# Reading a binder's interface, one mutant at a time

The target is a putative 3-oxoacyl-[acyl-carrier-protein] reductase from Bacteria, and the binder is a 70-residue miniprotein.

Target sequence: MGLLDGKVCLVTGASRGIGAATVKRFAREGAVVYANARTPKNLDDLCIELSEKYNTTVKALYFDVRDETAAKKAVLQIRKETGRLDVLVNNAGVMKDALIGMISKDLMQEMFDINVFGVMNLLQLASKIMMFQKSGSIINLSSIVGLEGIPGKLVYSAAKGAVAAMTKTAAKELASQGIRVNAVAPGMIDTDMLKSVGDEKMKEQIANIRMGRLGTPEEVADAILFLASDLSGYITGEILGVNGSAMV

Starting binder: MLEKFVKELSDDEKELYKEFVAVAKKSKNAEEALEDIMEAALDDKNYNFSDELIKAILAIIKEFDKEFAQ

Computed backbone of the complex, before any changes:
Amino acid sequence: MGLLDGKVCLVTGASRGIGAATVKRFAREGAVVYANARTPKNLDDLCIELSEKYNTTVKALYFDVRDETAAKKAVLQIRKETGRLDVLVNNAGVMKDALIGMISKDLMQEMFDINVFGVMNLLQLASKIMMFQKSGSIINLSSIVGLEGIPGKLVYSAAKGAVAAMTKTAAKELASQGIRVNAVAPGMIDTDMLKSVGDEKMKEQIANIRMGRLGTPEEVADAILFLASDLSGYITGEILGVNGSAMV
Amino acid sequence: MLEKFVKELSDDEKELYKEFVAVAKKSKNAEEALEDIMEAALDDKNYNFSDELIKAILAIIKEFDKEFAQ
Repeated sequence: MGLLDGKVCLVTGASRGIGAATVKRFAREGAVVYANARTPKNLDDLCIELSEKYNTTVKALYFDVRDETAAKKAVLQIRKETGRLDVLVNNAGVMKDALIGMISKDLMQEMFDINVFGVMNLLQLASKIMMFQKSGSIINLSSIVGLEGIPGKLVYSAAKGAVAAMTKTAAKELASQGIRVNAVAPGMIDTDMLKSVGDEKMKEQIANIRMGRLGTPEEVADAILFLASDLSGYITGEILGVNGSAMV
Repeated sequence: MLEKFVKELSDDEKELYKEFVAVAKKSKNAEEALEDIMEAALDDKNYNFSDELIKAILAIIKEFDKEFAQ
């Protein structure tokens, strides 16, 4: 019996990185997993593979988290097909750098639409279903950058700081309904998002991590699993760092 | 039967309850009513539903055949 046996889970931004690792980890733990990506067909092969490997249902849901109507339809589809929604992982996000003075309005809007408003919308949709169950776990992806700040990431850090703040508020409002709301705040994780950084800058960043290495998407997924599972049943409103004791 | 659940609702919740009853009256069966009510609830302006309202909504579904069957 896995940690999520019989649980119905939605993971956004599931095509790569932390999202893909989370889908794999949840399926291994016996969950029924709905994996979201924007681009149709990107998840089809992965979902088939994981369904067979772990003898559970892993199913793709293609929608843009910015599209409130499509997000609502996706959440209603999960409820219709399974009768419940137990876990929401708000992982979809984008990171685009710009120094102060170079930040466009389009960059601000895109980053907030996806990283903040998409998270709020799905949190609200999921929580209404979870209220009828009197149970549920919502895990948001914040970031060490949203807690500490880094030059060149003003919009991203503001967005991830907002995610941390909304996590705490939602946890307080939803606790009486048996719904837990937490976040993970990853540090430097070995993903495609970081591979665009040059080798020299990567060495500098690793030097600032007390564990001496990047984290893996699987290590973040394990933290997400803990917060999704009954092992964290008294934990809500927490921002859990997964950062190797990075100094930013 | 359903009326006892309404007594526990606030004025705002009574208005929402009326909307959910209207949705149920147009639905073909209890399964469709639940789906239609859930869709309407997700459209509502971010209300945090009370235990009393949730119980009232679930009662609509449980009693559907007695109250709304075509």

Every structure, contact and binding effect discussed here is computed; none has been measured.

## 1. L34→M/D43→S/Y47→T

What would you expect if L34→M/D43→S/Y47→T were applied to the binder and then tested against the target? Positions 34 and 43 sit on the binder's helix 3, and 47 is in the loop after it. The model has no trustworthy pose for the starting design, so we cannot say what the old residues touch.

Expect stronger binding, according to the prediction. There is now a pose to read: M34 lies against the target's R79 and F132, S43 hydrogen-bonds to the target's K72, and T47 has no lasting contact. A small polar serine plausibly suits a lysine neighbor, but the three mutations arrive together and share the credit. This mutant becomes the running best.

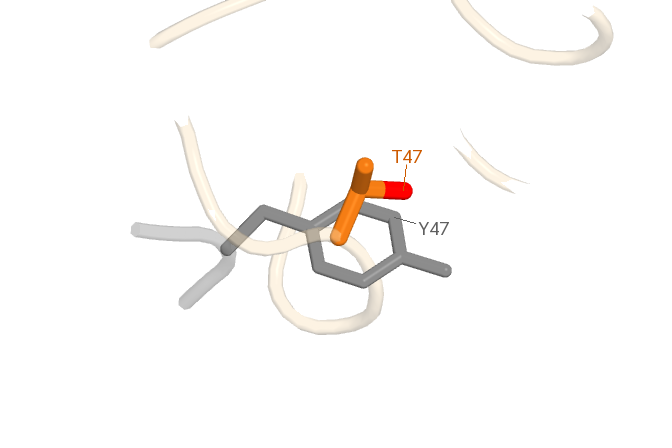
Close-up of Y47→T, old side chain gray and new one orange; target residues would be blue, but none is close enough to be drawn. The close-ups each come from a single predicted structure, whose polar contacts are dashed; the discussion ignores those that don't recur across predictions.

## 2. L9→M/D44→S/K66→E

Could you say whether, after L9→M/D44→S/K66→E, the binder attaches to the target better than before? L9, in a loop, and K66, on helix 4, have no steady contact with the target. D44, in the loop after helix 3, hydrogen-bonds to the target's K128 through its backbone.

No, it is predicted to attach less well, and the running best stays. The model no longer offers a pose it trusts, so the new contacts are unknown. Serine still has a backbone, but it lacks aspartate's negative charge, which may have helped beside a lysine. That is an inference, and the other two mutations could matter too.

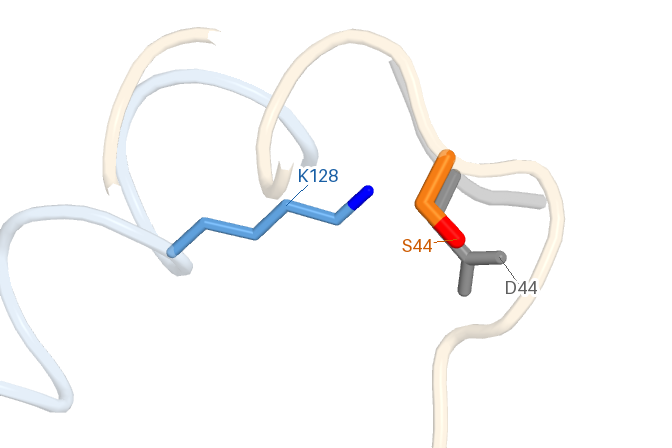
Close-up of D44→S, with the target's K128.

## 3. E39→L

E39, on helix 3, rests against the target's L76. Swap in a leucine, and you have leucine facing leucine. In the computational model, does E39→L tighten or loosen the complex with the target?

It loosens the complex, and by a large margin. No reliable pose remains, and the running best is unchanged. Because this mutation stands alone, the predicted loss belongs to it. The contact with L76 does not explain it. The likelier reason is charge: this face of the target is rich in lysine and arginine, and leucine gives up a negative charge there.

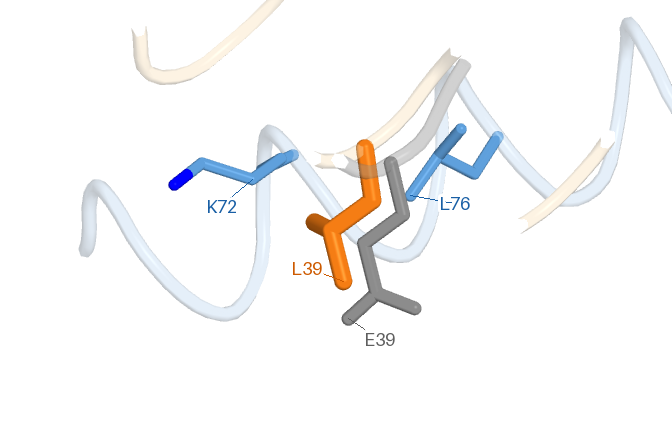
Close-up of E39→L, with the target's K72 and L76.

## 4. L42→M/D51→M/I54→F

Does the L42→M/D51→M/I54→F variant represent an improvement in binding to the target? Consider what is at stake. L42, on helix 3, nestles among the target's K72, L76, L125 and K128. D51, on helix 4, forms a salt bridge with K134 and a hydrogen bond to Q177. I54, also on helix 4, sits against M131 and F132.

No, the prediction is a steep regression, with no dependable pose, so the running best stands. Methionine has no charge and cannot replace the salt bridge to K134, which is a probable part of the loss. How much each mutation contributes stays open.

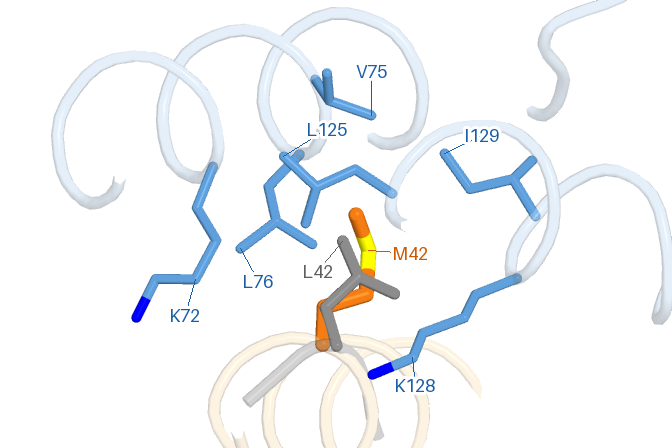
Close-up of L42→M, with the target's K72, V75, L76, L125, K128 and I129.

## 5. L42→Y/I54→F/I57→V

Should I expect L42→Y/I54→F/I57→V to leave binding to the target intact, or change it? L42 and I54 hold the contacts we have just met. I57, one helical turn beyond I54, touches the target's F132.

Change it, for the worse, and the predicted drop is large. The pose is lost and the running best is kept. Tyrosine is bulkier than leucine and carries a polar hydroxyl, so it may fit poorly among L42's partners. With three mutations at once, that is only a suspicion.

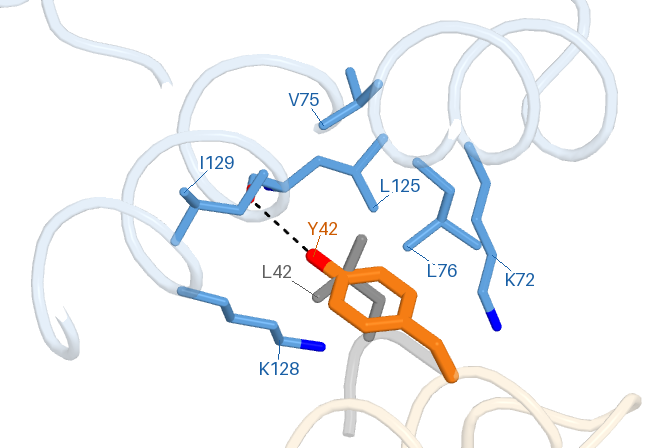
Close-up of L42→Y, with the target's K72, V75, L76, L125, K128 and I129.

## 6. E39→M/F49→W/I54→K

Quick question: does E39→M/F49→W/I54→K make the binder bind the target better? E39 touches L76. F49, in the loop leading into helix 4, covers the target's K128 and F132. I54 meets M131 and F132.

No, it is predicted to bind much worse, again without a usable pose, and the running best holds. Lysine at 54 would bring a positive charge to a greasy patch that has lysines nearby, which is a plausible problem. The other two mutations may share the blame.

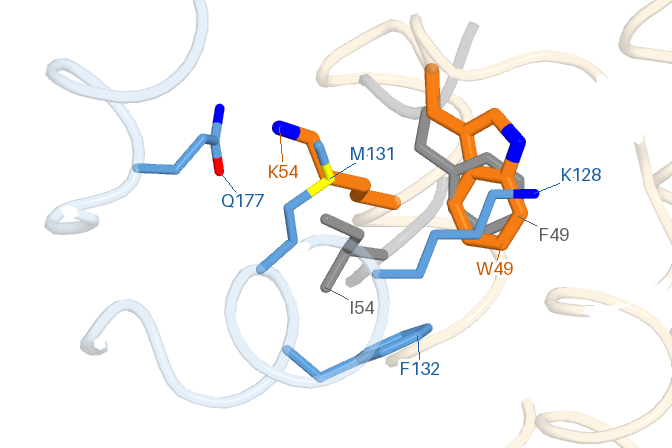
Close-up of I54→K and F49→W, with the target's K128, M131, F132 and Q177.

## 7. E35→N/L42→I/A69→P

What would you expect if E35→N/L42→I/A69→P were applied to the binder and then tested against the target? E35, on helix 3, lies along the target's K80. L42 has its four familiar partners. A69, near the chain's end, touches nothing steadily.

Expect stronger binding, the model says. N35 now hydrogen-bonds to the target's R79, and I42 keeps all of leucine's partners and adds I129. M38 also gains I129, while M34 lets go of R79. Isoleucine is as greasy as leucine, which probably explains why the contacts survive. P69 still touches nothing. The gain belongs to the trio, and this mutant is the new running best.

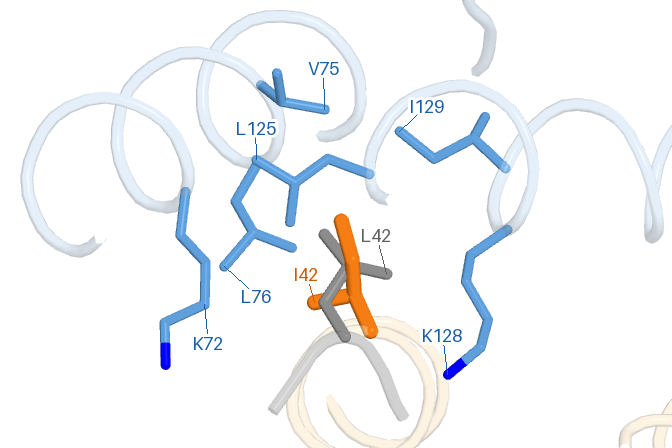
Close-up of L42→I, with the target's K72, V75, L76, L125, K128 and I129.

## 8. N46→I

N46 sits in the loop between helices 3 and 4 and has no steady contact with the target. Could you say whether, after N46→I, the binder attaches to the target better than before?

No, it is predicted to attach less well, so the running best remains. I46 makes only marginal contact with the target's K128. I42 gains a backbone hydrogen bond to K128, but M38 loses I129, F49 loses K128, and D51 loses its hydrogen bond to Q177. A greasy side chain has little to offer a charged lysine, and the mutation seems to disturb better contacts nearby.

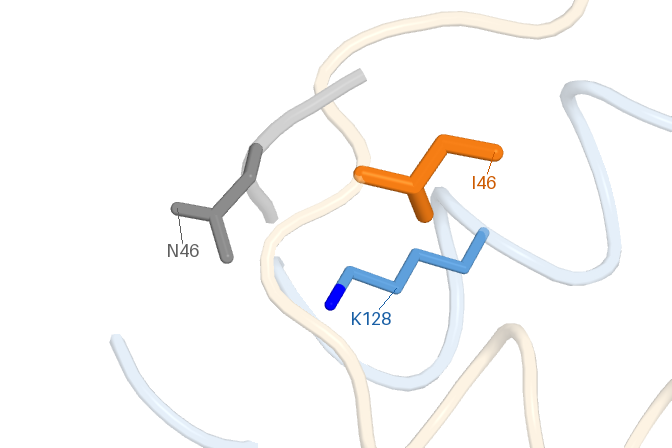
Close-up of N46→I, the old binder laid onto the new pose, with the target's K128.

## 9. S27→Q/I42→L/I57→T

In the computational model, does S27→Q/I42→L/I57→T tighten or loosen the complex with the target? S27 has no steady contact. I42 touches K72, L76, L125, K128 and I129, and I57 touches F132.

It tightens the complex, and this becomes the running best. Yet Q27 still touches nothing, L42 gives up I129, and T57 stays on F132. The listed contacts therefore do not explain the predicted gain. What we can take away is that position 42 accepts either leucine or isoleucine, and that position 57 tolerates a smaller, more polar residue.

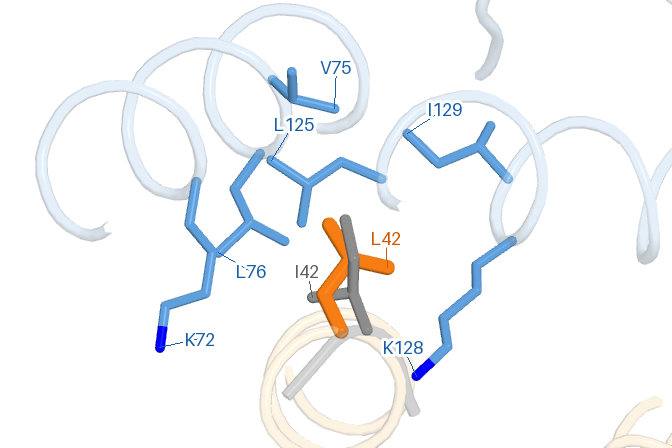
Close-up of I42→L, with the target's K72, V75, L76, L125, K128 and I129.

## 10. N46→I, on the new background

The binder around it has changed, and N46 still has no steady target contact. Does the N46→I variant represent an improvement in binding to the target?

No, a regression is predicted once more, and the running best stays. Look at the contacts, though. I46 makes a backbone hydrogen bond to K128, T47 reaches K128, and N48 gains M131 and a hydrogen bond to Q177. The one listed loss is the salt bridge from the binder's K45 to the target's E68. Losing that charge pairing may matter, but the contacts do not settle it. A longer list is not automatically a better interface.

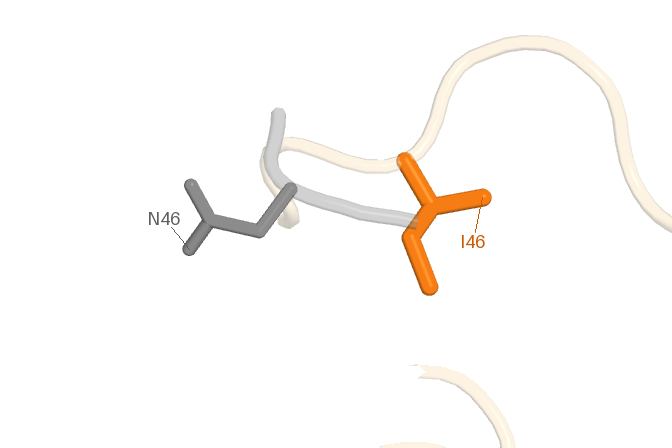
Close-up of N46→I, the old binder laid onto the new pose, with no target residue close enough to be drawn.

## 11. M34→R/F49→Y/D51→K

Should I expect M34→R/F49→Y/D51→K to leave binding to the target intact, or change it? M34 touches F132, F49 covers K128, M131 and F132, and D51 holds its salt bridge with K134.

Change it, for the worse, and by a wide predicted margin. No pose can be trusted, and the running best stays. Lysine at 51 would face the target's K134 with a matching charge, so repulsion probably replaces attraction. The mutations at 34 and 49 are not separated from it.

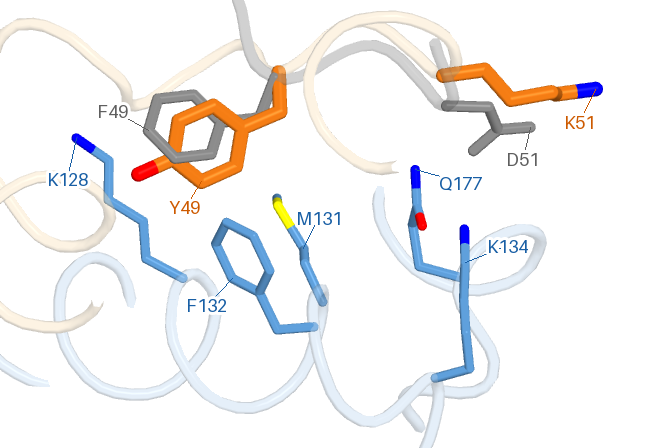
Close-up of F49→Y and D51→K, the variant laid onto the earlier design's pose, with the target's K128, M131, F132, K134 and Q177.

## 12. L42→W/S43→F/F49→K

Quick question: does L42→W/S43→F/F49→K make the binder bind the target better? L42 has its four partners, S43 hydrogen-bonds to K72, and F49 covers K128, M131 and F132.

No, it is predicted to bind far worse, with no convincing pose, and the running best is kept. Phenylalanine's side chain cannot form the hydrogen bond that serine offers K72, which is one likely cost among three changes.

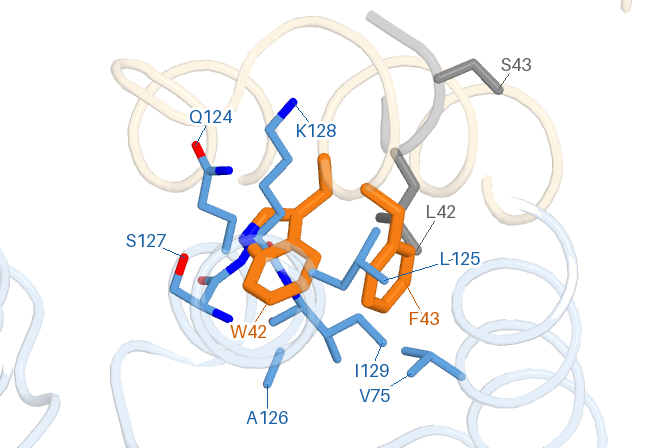
Close-up of L42→W and S43→F, the variant laid onto the earlier design's pose, with the target's V75, Q124, L125, A126, S127, K128 and I129.

## 13. L42→F/F49→N/L58→Q

What would you expect if L42→F/F49→N/L58→Q were applied to the binder and then tested against the target? L42 and F49 are as before, and L58, on helix 4, rests against F132.

Expect much weaker binding, by the model's estimate. The pose is gone and the running best survives. Two greasy residues next to F132 become polar, which likely costs hydrophobic contact, though the change at 42 may contribute.

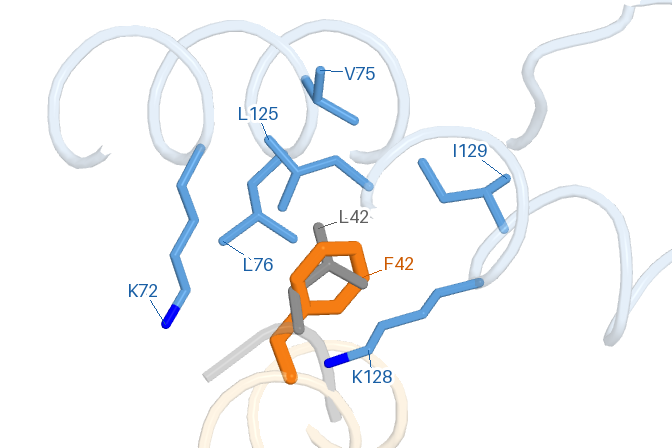
Close-up of L42→F, with the target's K72, V75, L76, L125, K128 and I129.

## 14. M34→W/A41→K/L42→Y

A41, on helix 3, gives a backbone hydrogen bond to K128. M34 touches F132, and L42 keeps its usual partners. Could you say whether, after M34→W/A41→K/L42→Y, the binder attaches to the target better than before?

No, it is predicted to attach far less well. There is no credible pose, and the running best does not move. Lysine at 41 would put a positive charge near the target's K128, a plausible source of repulsion, but the trio cannot be untangled.

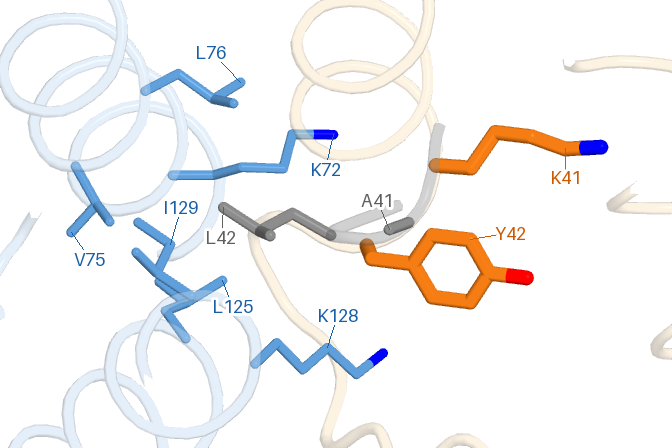
Close-up of L42→Y and A41→K, the variant laid onto the earlier design's pose, with the target's K72, V75, L76, L125, K128 and I129.

## 15. A59→L

A59, on helix 4, has no steady contact with the target. In the computational model, does A59→L tighten or loosen the complex with the target?

It tightens the complex, and this mutant is the new running best. L59 touches nothing on the target either, but L42 now also reaches V75. Since the mutation is alone, the predicted gain is its own. The larger greasy side chain may act indirectly, by steadying the binder itself, though the contacts cannot confirm that.

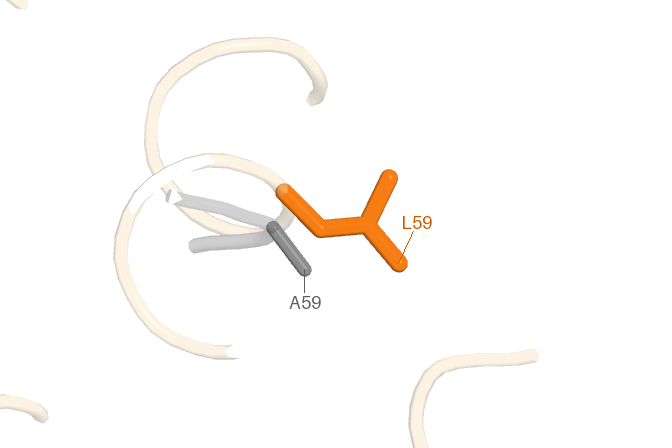
Close-up of A59→L, with no target residue close enough to be drawn.

## 16. A41→N/S43→Q/D44→Q

Does the A41→N/S43→Q/D44→Q variant represent an improvement in binding to the target? A41 and D44 both hydrogen-bond to K128 through their backbones, and S43 hydrogen-bonds to K72.

No, a severe regression is predicted, without a reliable pose, and the running best stands. Glutamine at 44 removes a negative charge near K128, as serine did earlier, and that may hurt. Here too, the three mutations share the result.

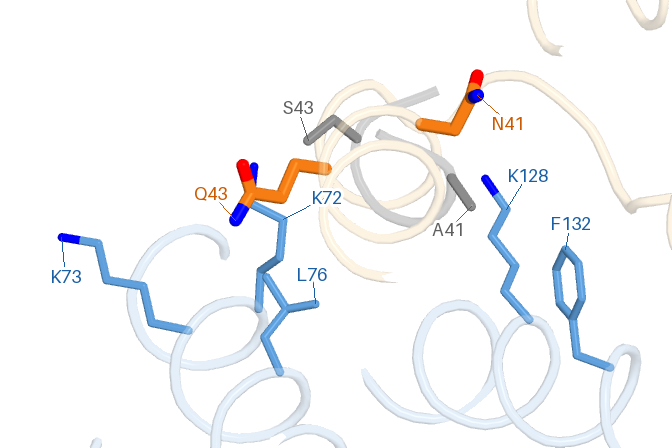
Close-up of A41→N and S43→Q, the variant laid onto the earlier design's pose, with the target's K72, K73, L76, K128 and F132.

## What this target wants from a binder

The overall best is the A59→L mutant, predicted to be far better than the start and given a confident interface.

Final binder: MLEKFVKELSDDEKELYKEFVAVAKKQKNAEEAMNDIMEAALSDKNTNFSDELIKATLLIIKEFDKEFPQ

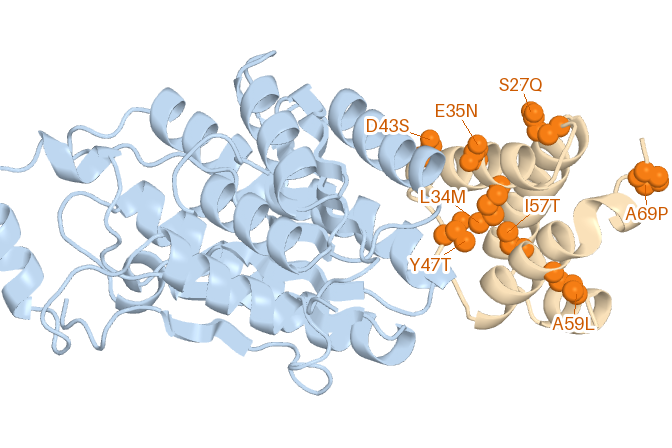
The whole final complex, target pale blue and binder pale orange, with the side chains that differ from the start as orange spheres.

The predictions favor a greasy core framed by negative charge. At the center is position 42, where leucine or isoleucine does well among K72, V75, L76, L125 and I129. Methionine and the aromatics all appear there in failing mutants, though never alone. Around F132, the predictions favor keeping M34, M38, F49, I54 and L58 hydrophobic. Position 57 is more forgiving, since threonine is accepted.

The target's lysines and arginines call for acidic or small polar partners. E39 has the clearest case, because leucine alone is enough to ruin the prediction. D51 pairs with K134, and both of its replacements, one neutral and one positive, sit in failing groups. S43 suits K72, N35 lies by K80, and A41 and D44 offer their backbones to K128. Replacements at 41, 43 and 44 fare badly, but always in company.

What to avoid, then? Added positive charge on this face, polar residues in the greasy core, and isoleucine at 46, which is predicted to hurt on both backgrounds tried. And do look beyond the contacts: L59 touches nothing on the target, yet it is predicted to help.